# Shaping a minibinder against an Azoarcus IclR-like protein

An isoleucine sat at the centre of the site on the target, an IclR-like helix-turn-helix domain-containing protein from Azoarcus. Around it, nonpolar side chains formed a surface bordered by arginines and acidic loop residues. The binder was a three-helix minibinder of 73 residues. All structures and outcomes here were computed, and none was measured.

Target sequence: MLLARYEIRNLRRWFDDFDRDILLPILLGEIALHNIGAYENGAGTRKTLDDPDDLCPLKPCNAYSIAAATGLPRETVRRKIVRLIELGWIRKRHNGHLYVTAEAINHFGSILGTRQLSELLTTADRARRLIDK

Starting binder: DDDDEEVVRVQYFMFRFSIRIVVEDEDMSNAEKRRQLRQVRDRVDRFARRRGVDNERIRALRRALRRLLRRLQ

The two are predicted to dock like this:
């Protein structure tokens, strides 16, 4: 019950931002995760906060790699990418590589870094108390 | 408290990600890069003000943005 409530709340939030098309937030998230690449998974060899020019290189992706990652048909992914570009959440660069925009990171990052994080921590605390009974 | 520290860490990552997205865009003019980075700067300042935060992460972001904006003039 508790985890399902958390997940449904997150899904409803994504619907409102994406014209109620659930595939759009899934694809945006997949593109963002590809762009981050191994850096956030990482060894963290560059953990210093003081080097502003050590902005880890982004990893490119394209419609083919996103379709493979999501299991969606390539033509479906291509149509949804067009919509994400129209919404301003991604850019396609001259070589077909896909990147999220700073606007998308700001909009969804503030939601993730505040409301969703707080809700996750609260949900975890509640779950721990239920298990401990 | 500890939850506020984790929020700051996540937002710090998101601000760095935003900077990387702008800086690495070869198709974006320097004028557009400056516009985008000024917007990131304004978001950092707003976040710091709302949270009452002035730590090394926030100061590092501000230094990076000042340096980058000078380079793009």
């Amino acid at each position: 019950m508790l985890l399902a409530r958390y997940e449904i709340r997150n899904l409803r939030r994504w619907f409102d931002d994406f014209d109620r098309d659930i595939l759009l937030p899934i694809l945006l998230g997949e593109i963002a995760l590809h762009n981050i690449g191994a850096y956030e998974n990482g060894a963290g060899t560059r953990k210093t906060l003081d080097d502003p020019d050590d902005l880890c290189p982004l990893k490119p992706c394209n419609a083919y790699s996103i379709a493979a990652a999501t299991g969606l048909p390539r033509e479906t992914v291509r149509r949804k990418i067009v919509r994400l570009i129209e919404l301003g959440w991604i850019r396609k660069r001259h070589n077909g590589h896909l990147y999220v925009t700073a606007e998308a990171i700001n909009h969804f990052g503030s939601i993730l870094g505040t409301r969703q994080l707080s809700e996750l921590l609260t949900t975890a605390d509640r779950a721990r108390r239920l298990i401990d009974k | 408290d500890d939850d506020d520290e984790e929020v700051v860490r996540v937002q710090y990552f998101m601000f760095r990600f935003s900077i990387r997205i702008v800086v690495e865009d070869e198709d974006m003019s320097n004028a557009e890069k400056r516009r985008q980075l000024r917007q990131v700067r304004d978001r950092v300042d707003r976040f710091a003000r709302r949270r009452g935060v002035d730590n090394e992460r926030i100061r590092a972001l501000r230094r990076a943005l000042r340096r980058l904006l000078r380079r793009l003039q």

The binder's first helix laid M14, F17, S18 and I21 against that isoleucine, target I105. In the following loop, binder D25 and D27 reached target R91, R93 and H94. Helix 2 met target N106, and helix 3 faced the loop around target P52. Each round mutated the template, meaning the best design so far, and was compared with it.

## Round 1

For the I21→H, D27→E, R43→S variant, predicted affinity declined sharply. No reliable complex emerged, so new contacts could not be read. Binder I21 had nestled among target L58, Y99, V100, T101 and I105, D27 had hydrogen-bonded to H94, and R43 to N106. A polar histidine in that greasy hollow was a plausible culprit, though the mutations were not separated. The template stayed.

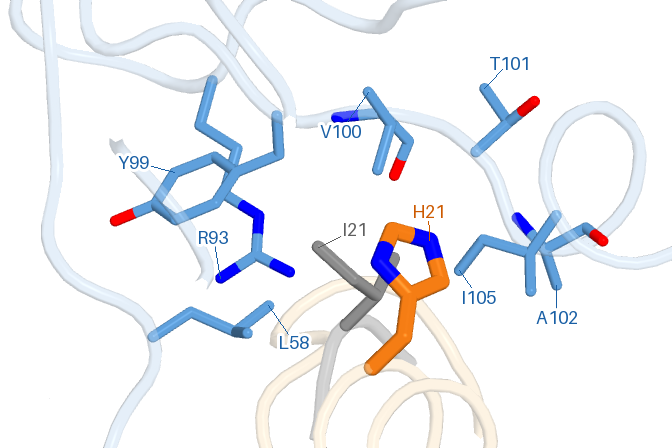
Binder I21→H near target L58, Y99, V100 and I105, with the old side chain gray, the new one orange and target residues blue. Throughout, dashed lines are the polar contacts of just the one model drawn; the discussion ignores those that don't recur across predictions.

## Round 2

With F17→V, E24→Y and R57→Q in place, the binder was predicted to bind far more loosely. Its placement was too uncertain to interpret. Binder F17 had spanned target N35, I36, L58, V100 and I105, a space valine would probably underfill. Binder E24 had hydrogen-bonded to the backbone of target L58, while R57 had only grazed L49. The set was dropped.

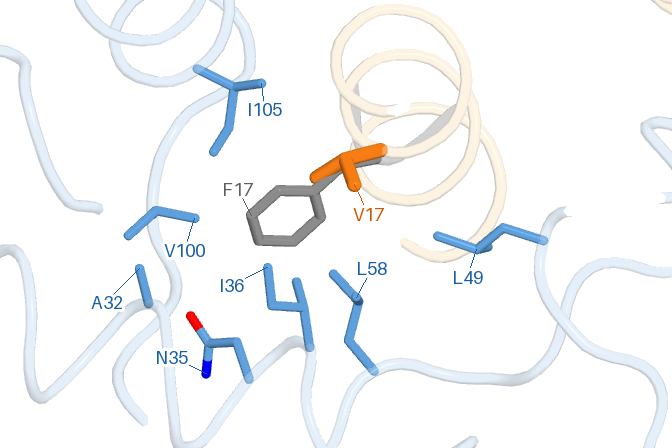
Binder F17→V beside target N35, I36, L58, V100 and I105.

## Round 3

The binder with Q36→E was a comparable predicted hit to the template. Both side chains on helix 2 merely brushed target A102, so the added charge apparently had little to act on. Q36 stayed.

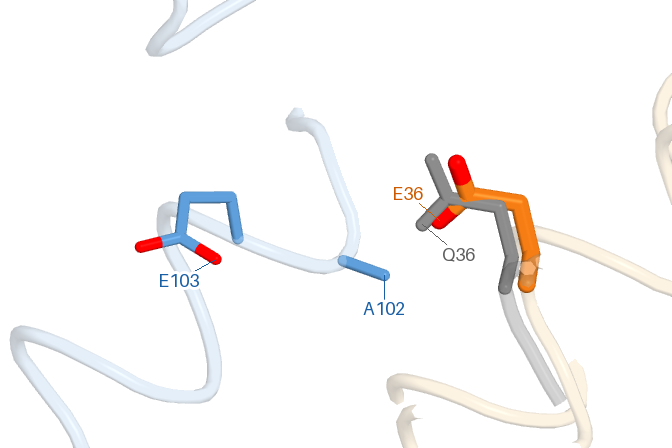
Binder Q36→E near target A102 and E103.

## Round 4

For the Q11→N variant, predicted affinity held steady. On helix 1, glutamine had skimmed target G109, S110 and G113, and the shorter asparagine hydrogen-bonded to the G113 backbone. Such a bond may only replace one to water. Q11 was retained.

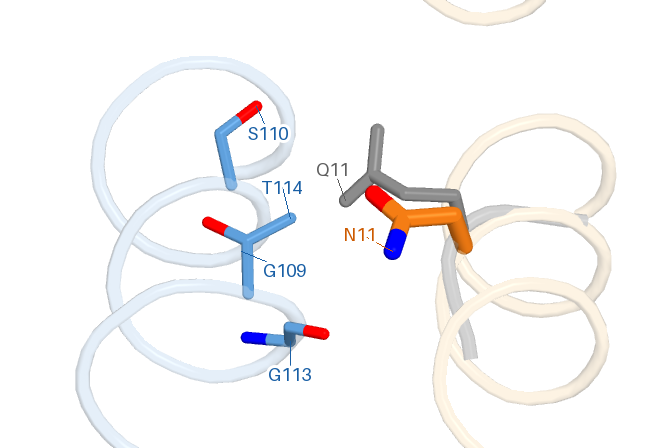
Binder Q11→N beside target G109, S110, G113 and T114.

## Round 5

Once R16→W was introduced, the binder was expected to bind as before. On helix 1, arginine had hydrogen-bonded to target Y39 and the D54 backbone. Tryptophan instead bonded to the L49 backbone and lay against L49, D50 and P52, seemingly an even trade. The template kept R16.

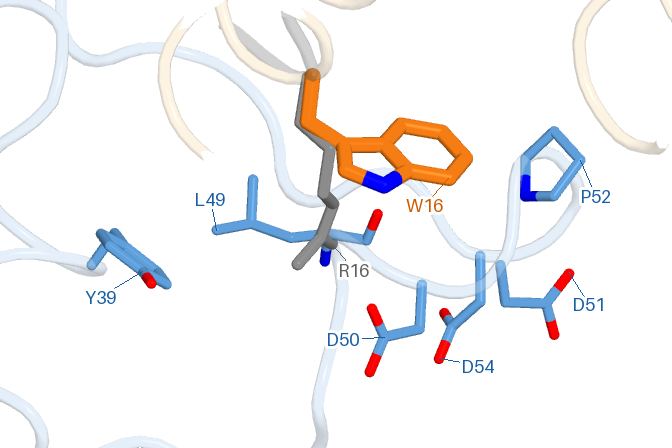
Binder R16→W among target Y39, L49, D50, P52 and D54.

## Round 6

The binder with M14→F was a stronger predicted hit than the template. Methionine had rested on target I105 and G109, and phenylalanine kept both while reaching L112. Glycine leaves room on a helix face, which the flat, rigid ring probably covered better. Binder F15 and S18 also gained contact with target N106, and R63 with D50. This variant became the template.

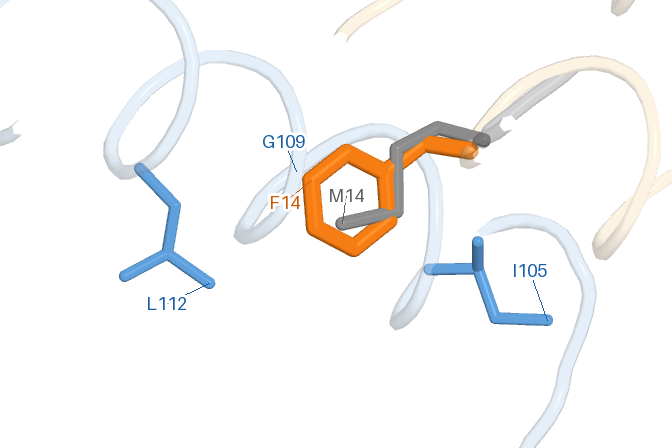
Binder M14→F against target I105, G109 and L112.

## Round 7

For the M28→L variant, modelled affinity was essentially unchanged. Methionine, in the loop after helix 1, had no stable partner, and leucine only just reached target R91, probably too little to matter. M28 remained.

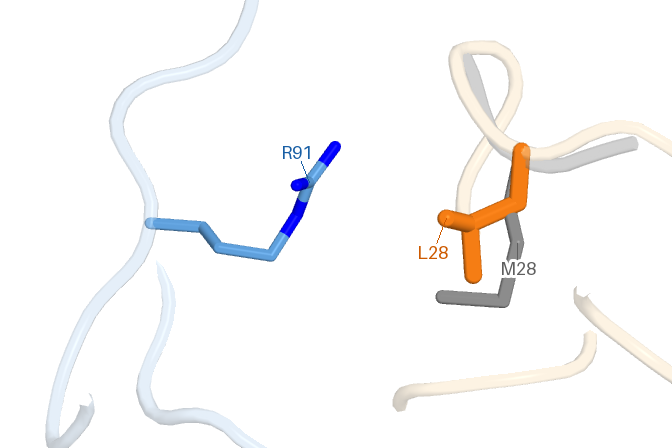
Binder M28→L near target R91.

## Round 8

With E24→Q, V40→T and R43→H installed, the binder was predicted to bind more tightly. At the end of helix 1, Q24 kept the hydrogen bonds to target L58 and R93 but left P57. A neutral amide can donate as well as accept hydrogen bonds, which may suit exposed backbone.

On helix 2, the hydroxyl of T40 bonded to target N106, which valine had scarcely reached. Binder H43 still leaned on N106 but lacked arginine's salt bridge to E103. Elsewhere, binder Q11 bonded to the target G109 backbone, while the packing that F15 and R63 had gained was lost. No mutation could be credited alone, and all three entered the template.

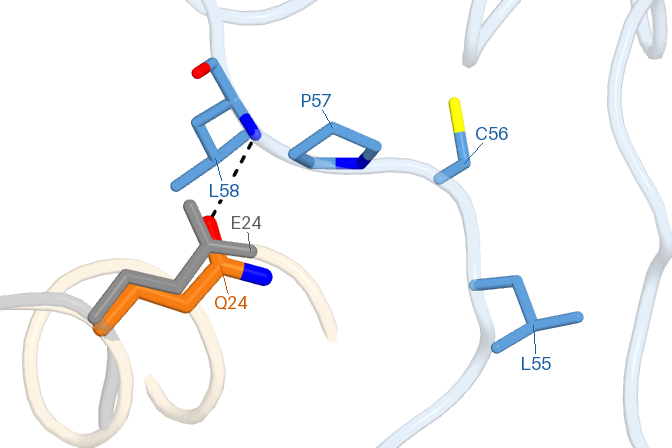
Binder E24→Q beside target L55, C56, P57 and L58.

## Round 9

The binder with R67→K matched the template as a predicted hit. On helix 3, arginine's hydrogen bond to the target D50 backbone gave way to a lysine salt bridge with D50 and packing on P52. Either cation seemed to suit this acidic loop, and R67 stayed.

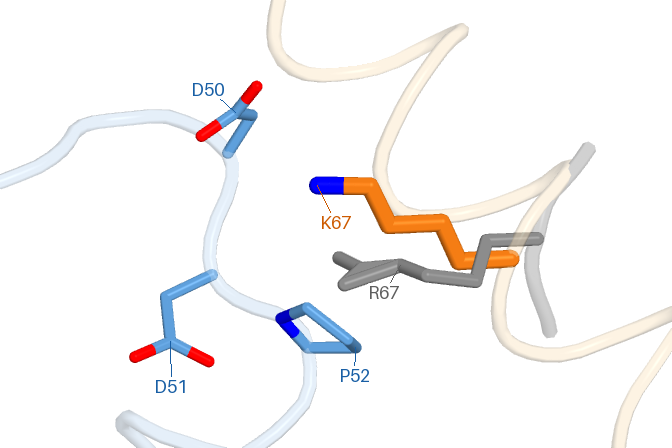
Binder R67→K near target D50, D51 and P52.

## Round 10

For the I19→K, Q36→M, E56→K, R67→K variant, predicted affinity declined. Binder K19 bonded to the target P52 backbone, where isoleucine had made no lasting contact, and M36 packed against E103. Binder K67 paired with target D53, and position 56 stayed clear of the target. These contacts did not explain the decline. R67→K alone had been neutral, which pointed to the other mutations or their combination. None was kept.

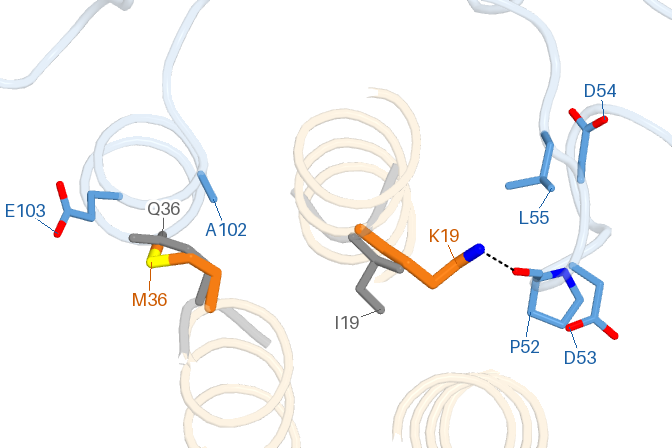
Binder I19→K and Q36→M with target P52, D53, A102 and E103.

## Round 11

Once Q11→N was made in the current template, the binder was expected to bind as before. Glutamine had bonded to the target G109 backbone and touched T114, whereas asparagine bonded to and rested on G113. One backbone partner apparently served as well as another, and Q11 remained.

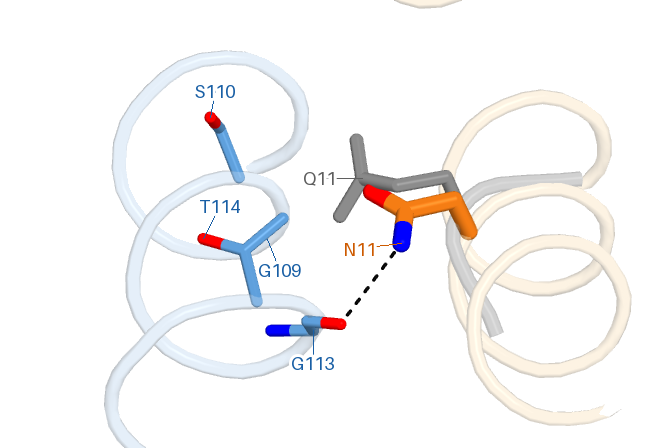
Binder Q11→N along target G109, G113 and T114.

## Round 12

The binder with F15→Q, R67→F, L68→N and R71→H was a much weaker predicted hit. Binder Q15 gained a hydrogen bond to target N106, although S18 lost its own. On helix 3, F67 lay against target D53 in place of arginine's bond to D50, N68 lost leucine's packing on P52, and H71 lost the salt bridge to D53. Removing positive charge beside an acidic loop may have hurt, as may losing the leucine. The template stood.

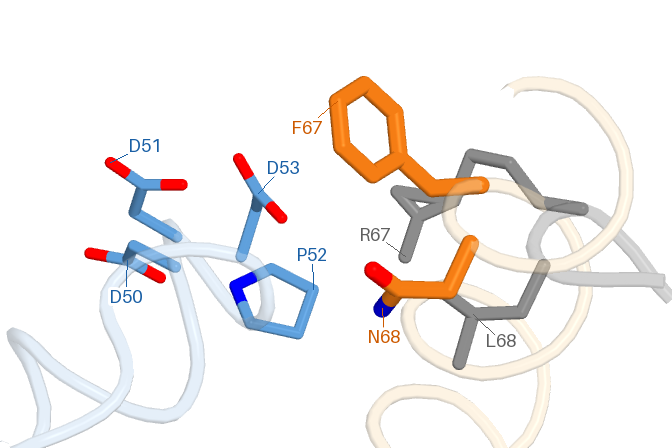
Binder R67→F and L68→N beside target D50, P52 and D53.

## Round 13

For the F15→H, D25→F, R67→I, L68→E variant, predicted affinity fell steeply. No dependable binding arrangement was found. Binder D25 had formed salt bridges with target R91 and R93, which phenylalanine cannot do. Binder R67 had bonded to target D50 and L68 had covered P52, so these mutations would also have left the acidic loop facing a more negative helix. F15 had been marginal. The set was discarded.

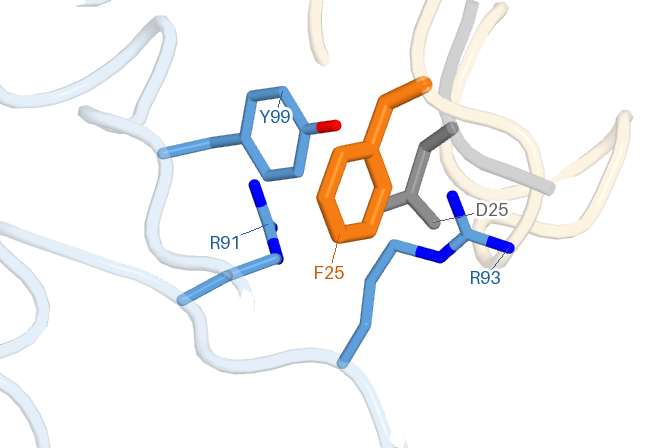
Binder D25→F near target R91, R93 and Y99.

## Round 14

With Y12→V, F17→I and H43→Y in place, the binder was predicted to bind more loosely. Binder V12 hardly reached target L49, where tyrosine had packed. Binder I17 kept target I36 and I105 and added Y39, but lost N35, L58 and V100. Binder Y43 added contacts with target E103 and H107, which perhaps could not offset the thinner packing of helix 1. The template was unchanged.

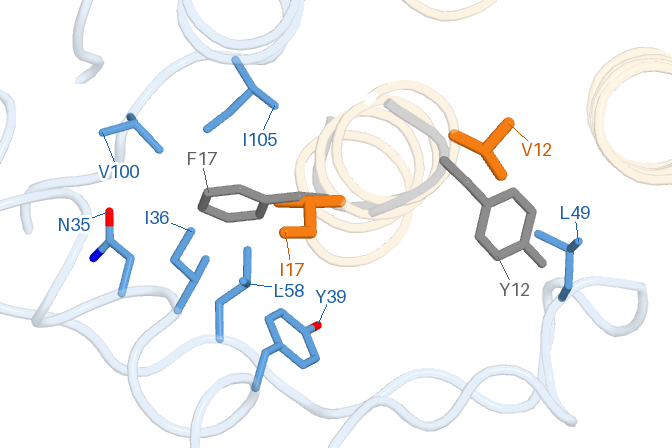
Binder F17→I and Y12→V with target I36, Y39, L49, L58 and I105.

## Round 15

The binder with Y12→M, F15→L, F17→W and R63→H was a far weaker predicted hit. Binder M12 lost target L49, H63 lost the salt bridge to D50, and position 15 stayed marginal. Binder W17 kept most of phenylalanine's partners, trading target N35 for A32, but I21 slipped off V100 and Q24 no longer packed on L58. The larger ring may have displaced its neighbours, though it was not tested alone. Nothing was carried forward.

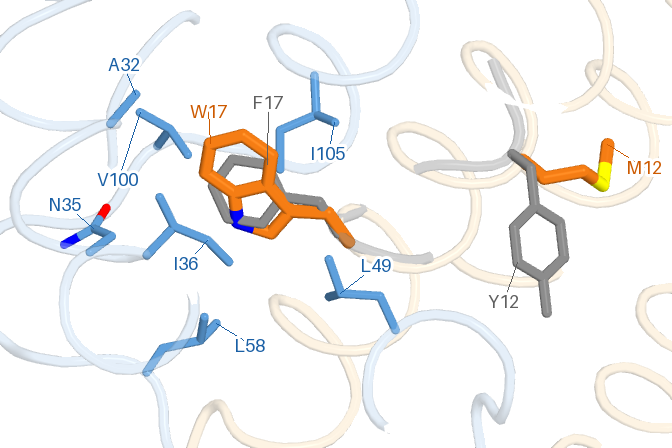
Binder F17→W and Y12→M with target A32, I36, L49, L58 and V100.

## Round 16

For the F14→I, F17→M, I21→Y variant, predicted affinity dropped heavily. The complex could not be modelled with confidence. All three original side chains had converged on target I105, and reshaping them together probably spoiled the fit of the nonpolar core. The template stayed.

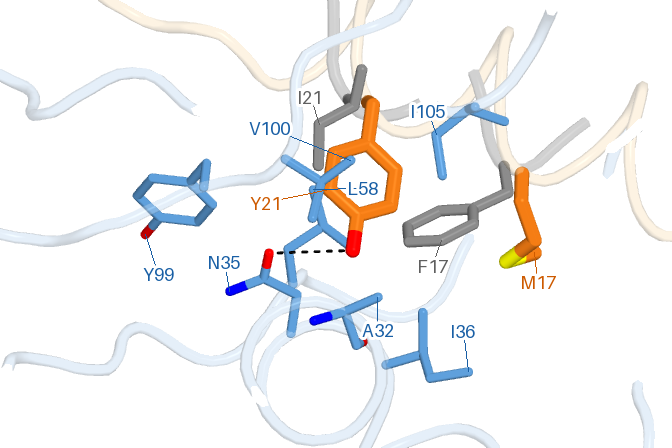
Binder I21→Y and F17→M near target I36, L58, Y99, V100 and I105.

## Round 17

Once E6→I, V7→I, F13→E and S18→A were introduced, the binder was predicted to bind more tightly. Binder I6 packed on target L121, where glutamate had only brushed L117, and I7 settled onto T114, which valine had grazed. Binder A18 kept target A102 and I105 but gave up serine's bond to N106. Binder E13 lost phenylalanine's contact with target I36 and sat near the like-charged E40, a seemingly unfavorable change. Extra nonpolar packing and alanine's helix preference may have outweighed it. The four together formed the new template.

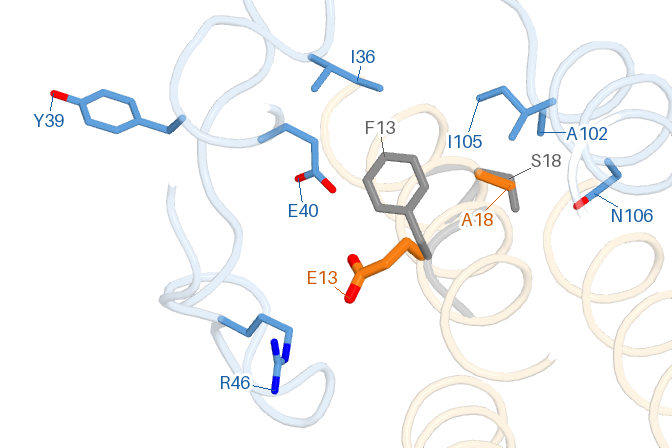
Binder S18→A and F13→E with target I36, E40, A102, I105 and N106.

## Round 18

The binder with M28→L was a comparable predicted hit to the template. Both side chains only skirted target R91, again suggesting a peripheral position. M28 was retained.

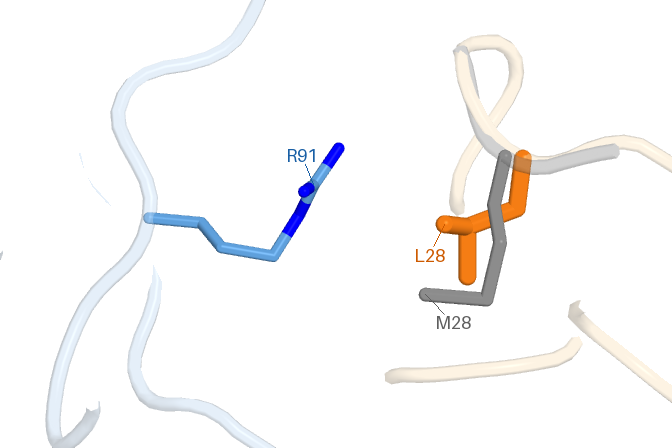
Binder M28→L beside target R91.

## The final design

The best design was the template from round 17, carrying E6→I, V7→I, F13→E, M14→F, S18→A, E24→Q, V40→T and R43→H. It was predicted to bind far better than the start, with a confidently modelled interface.

Final binder: DDDDEIIVRVQYEFFRFAIRIVVQDEDMSNAEKRRQLRQTRDHVDRFARRRGVDNERIRALRRALRRLLRRLQ

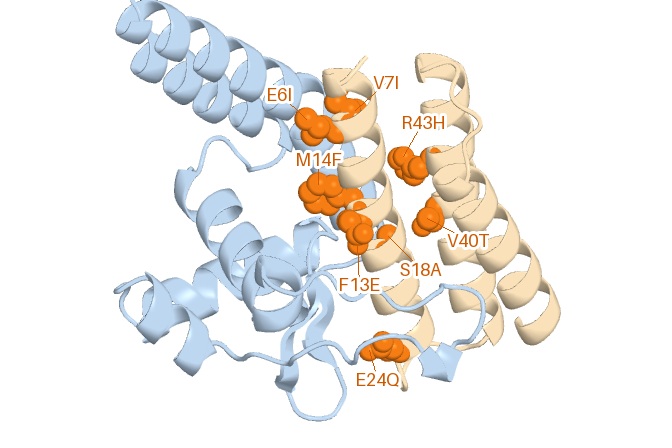
The final complex, with the target pale blue, the binder pale orange and side chains that differ from the start as orange spheres.

## What this target wants

The predictions favored a closely fitted nonpolar face on helix 1, centred on target I105. Binder F14 covered target G109 and L112, F17 spanned I36, L58 and V100, and I21 filled the hollow by Y99. Phenylalanine at 14 was the only gain traced to a single mutation. The final face also included a small A18 against target A102, and I6 and I7 against L121 and T114.

Around this core, the predictions favored an acidic binder D25 facing target R91 and R93, with D27 bonding to H94. They also favored a set placing neutral Q24 at the target L58 backbone and polar T40 and H43 at N106. Binder R20 paired with target E40 in the final model, while the nearby E13 was not shown to help by itself. Single substitutions at binder positions 11, 16, 28, 36 and 67 made little difference.

The predictions disfavored variants that replaced binder F17 or I21, removed the charge of D25, shrank Y12, or stripped helix 3 of arginines without supplying another cation. These changes always came with others, so their individual costs remained uncertain. Extra hydrogen bonds at the rim did not reliably raise predicted affinity.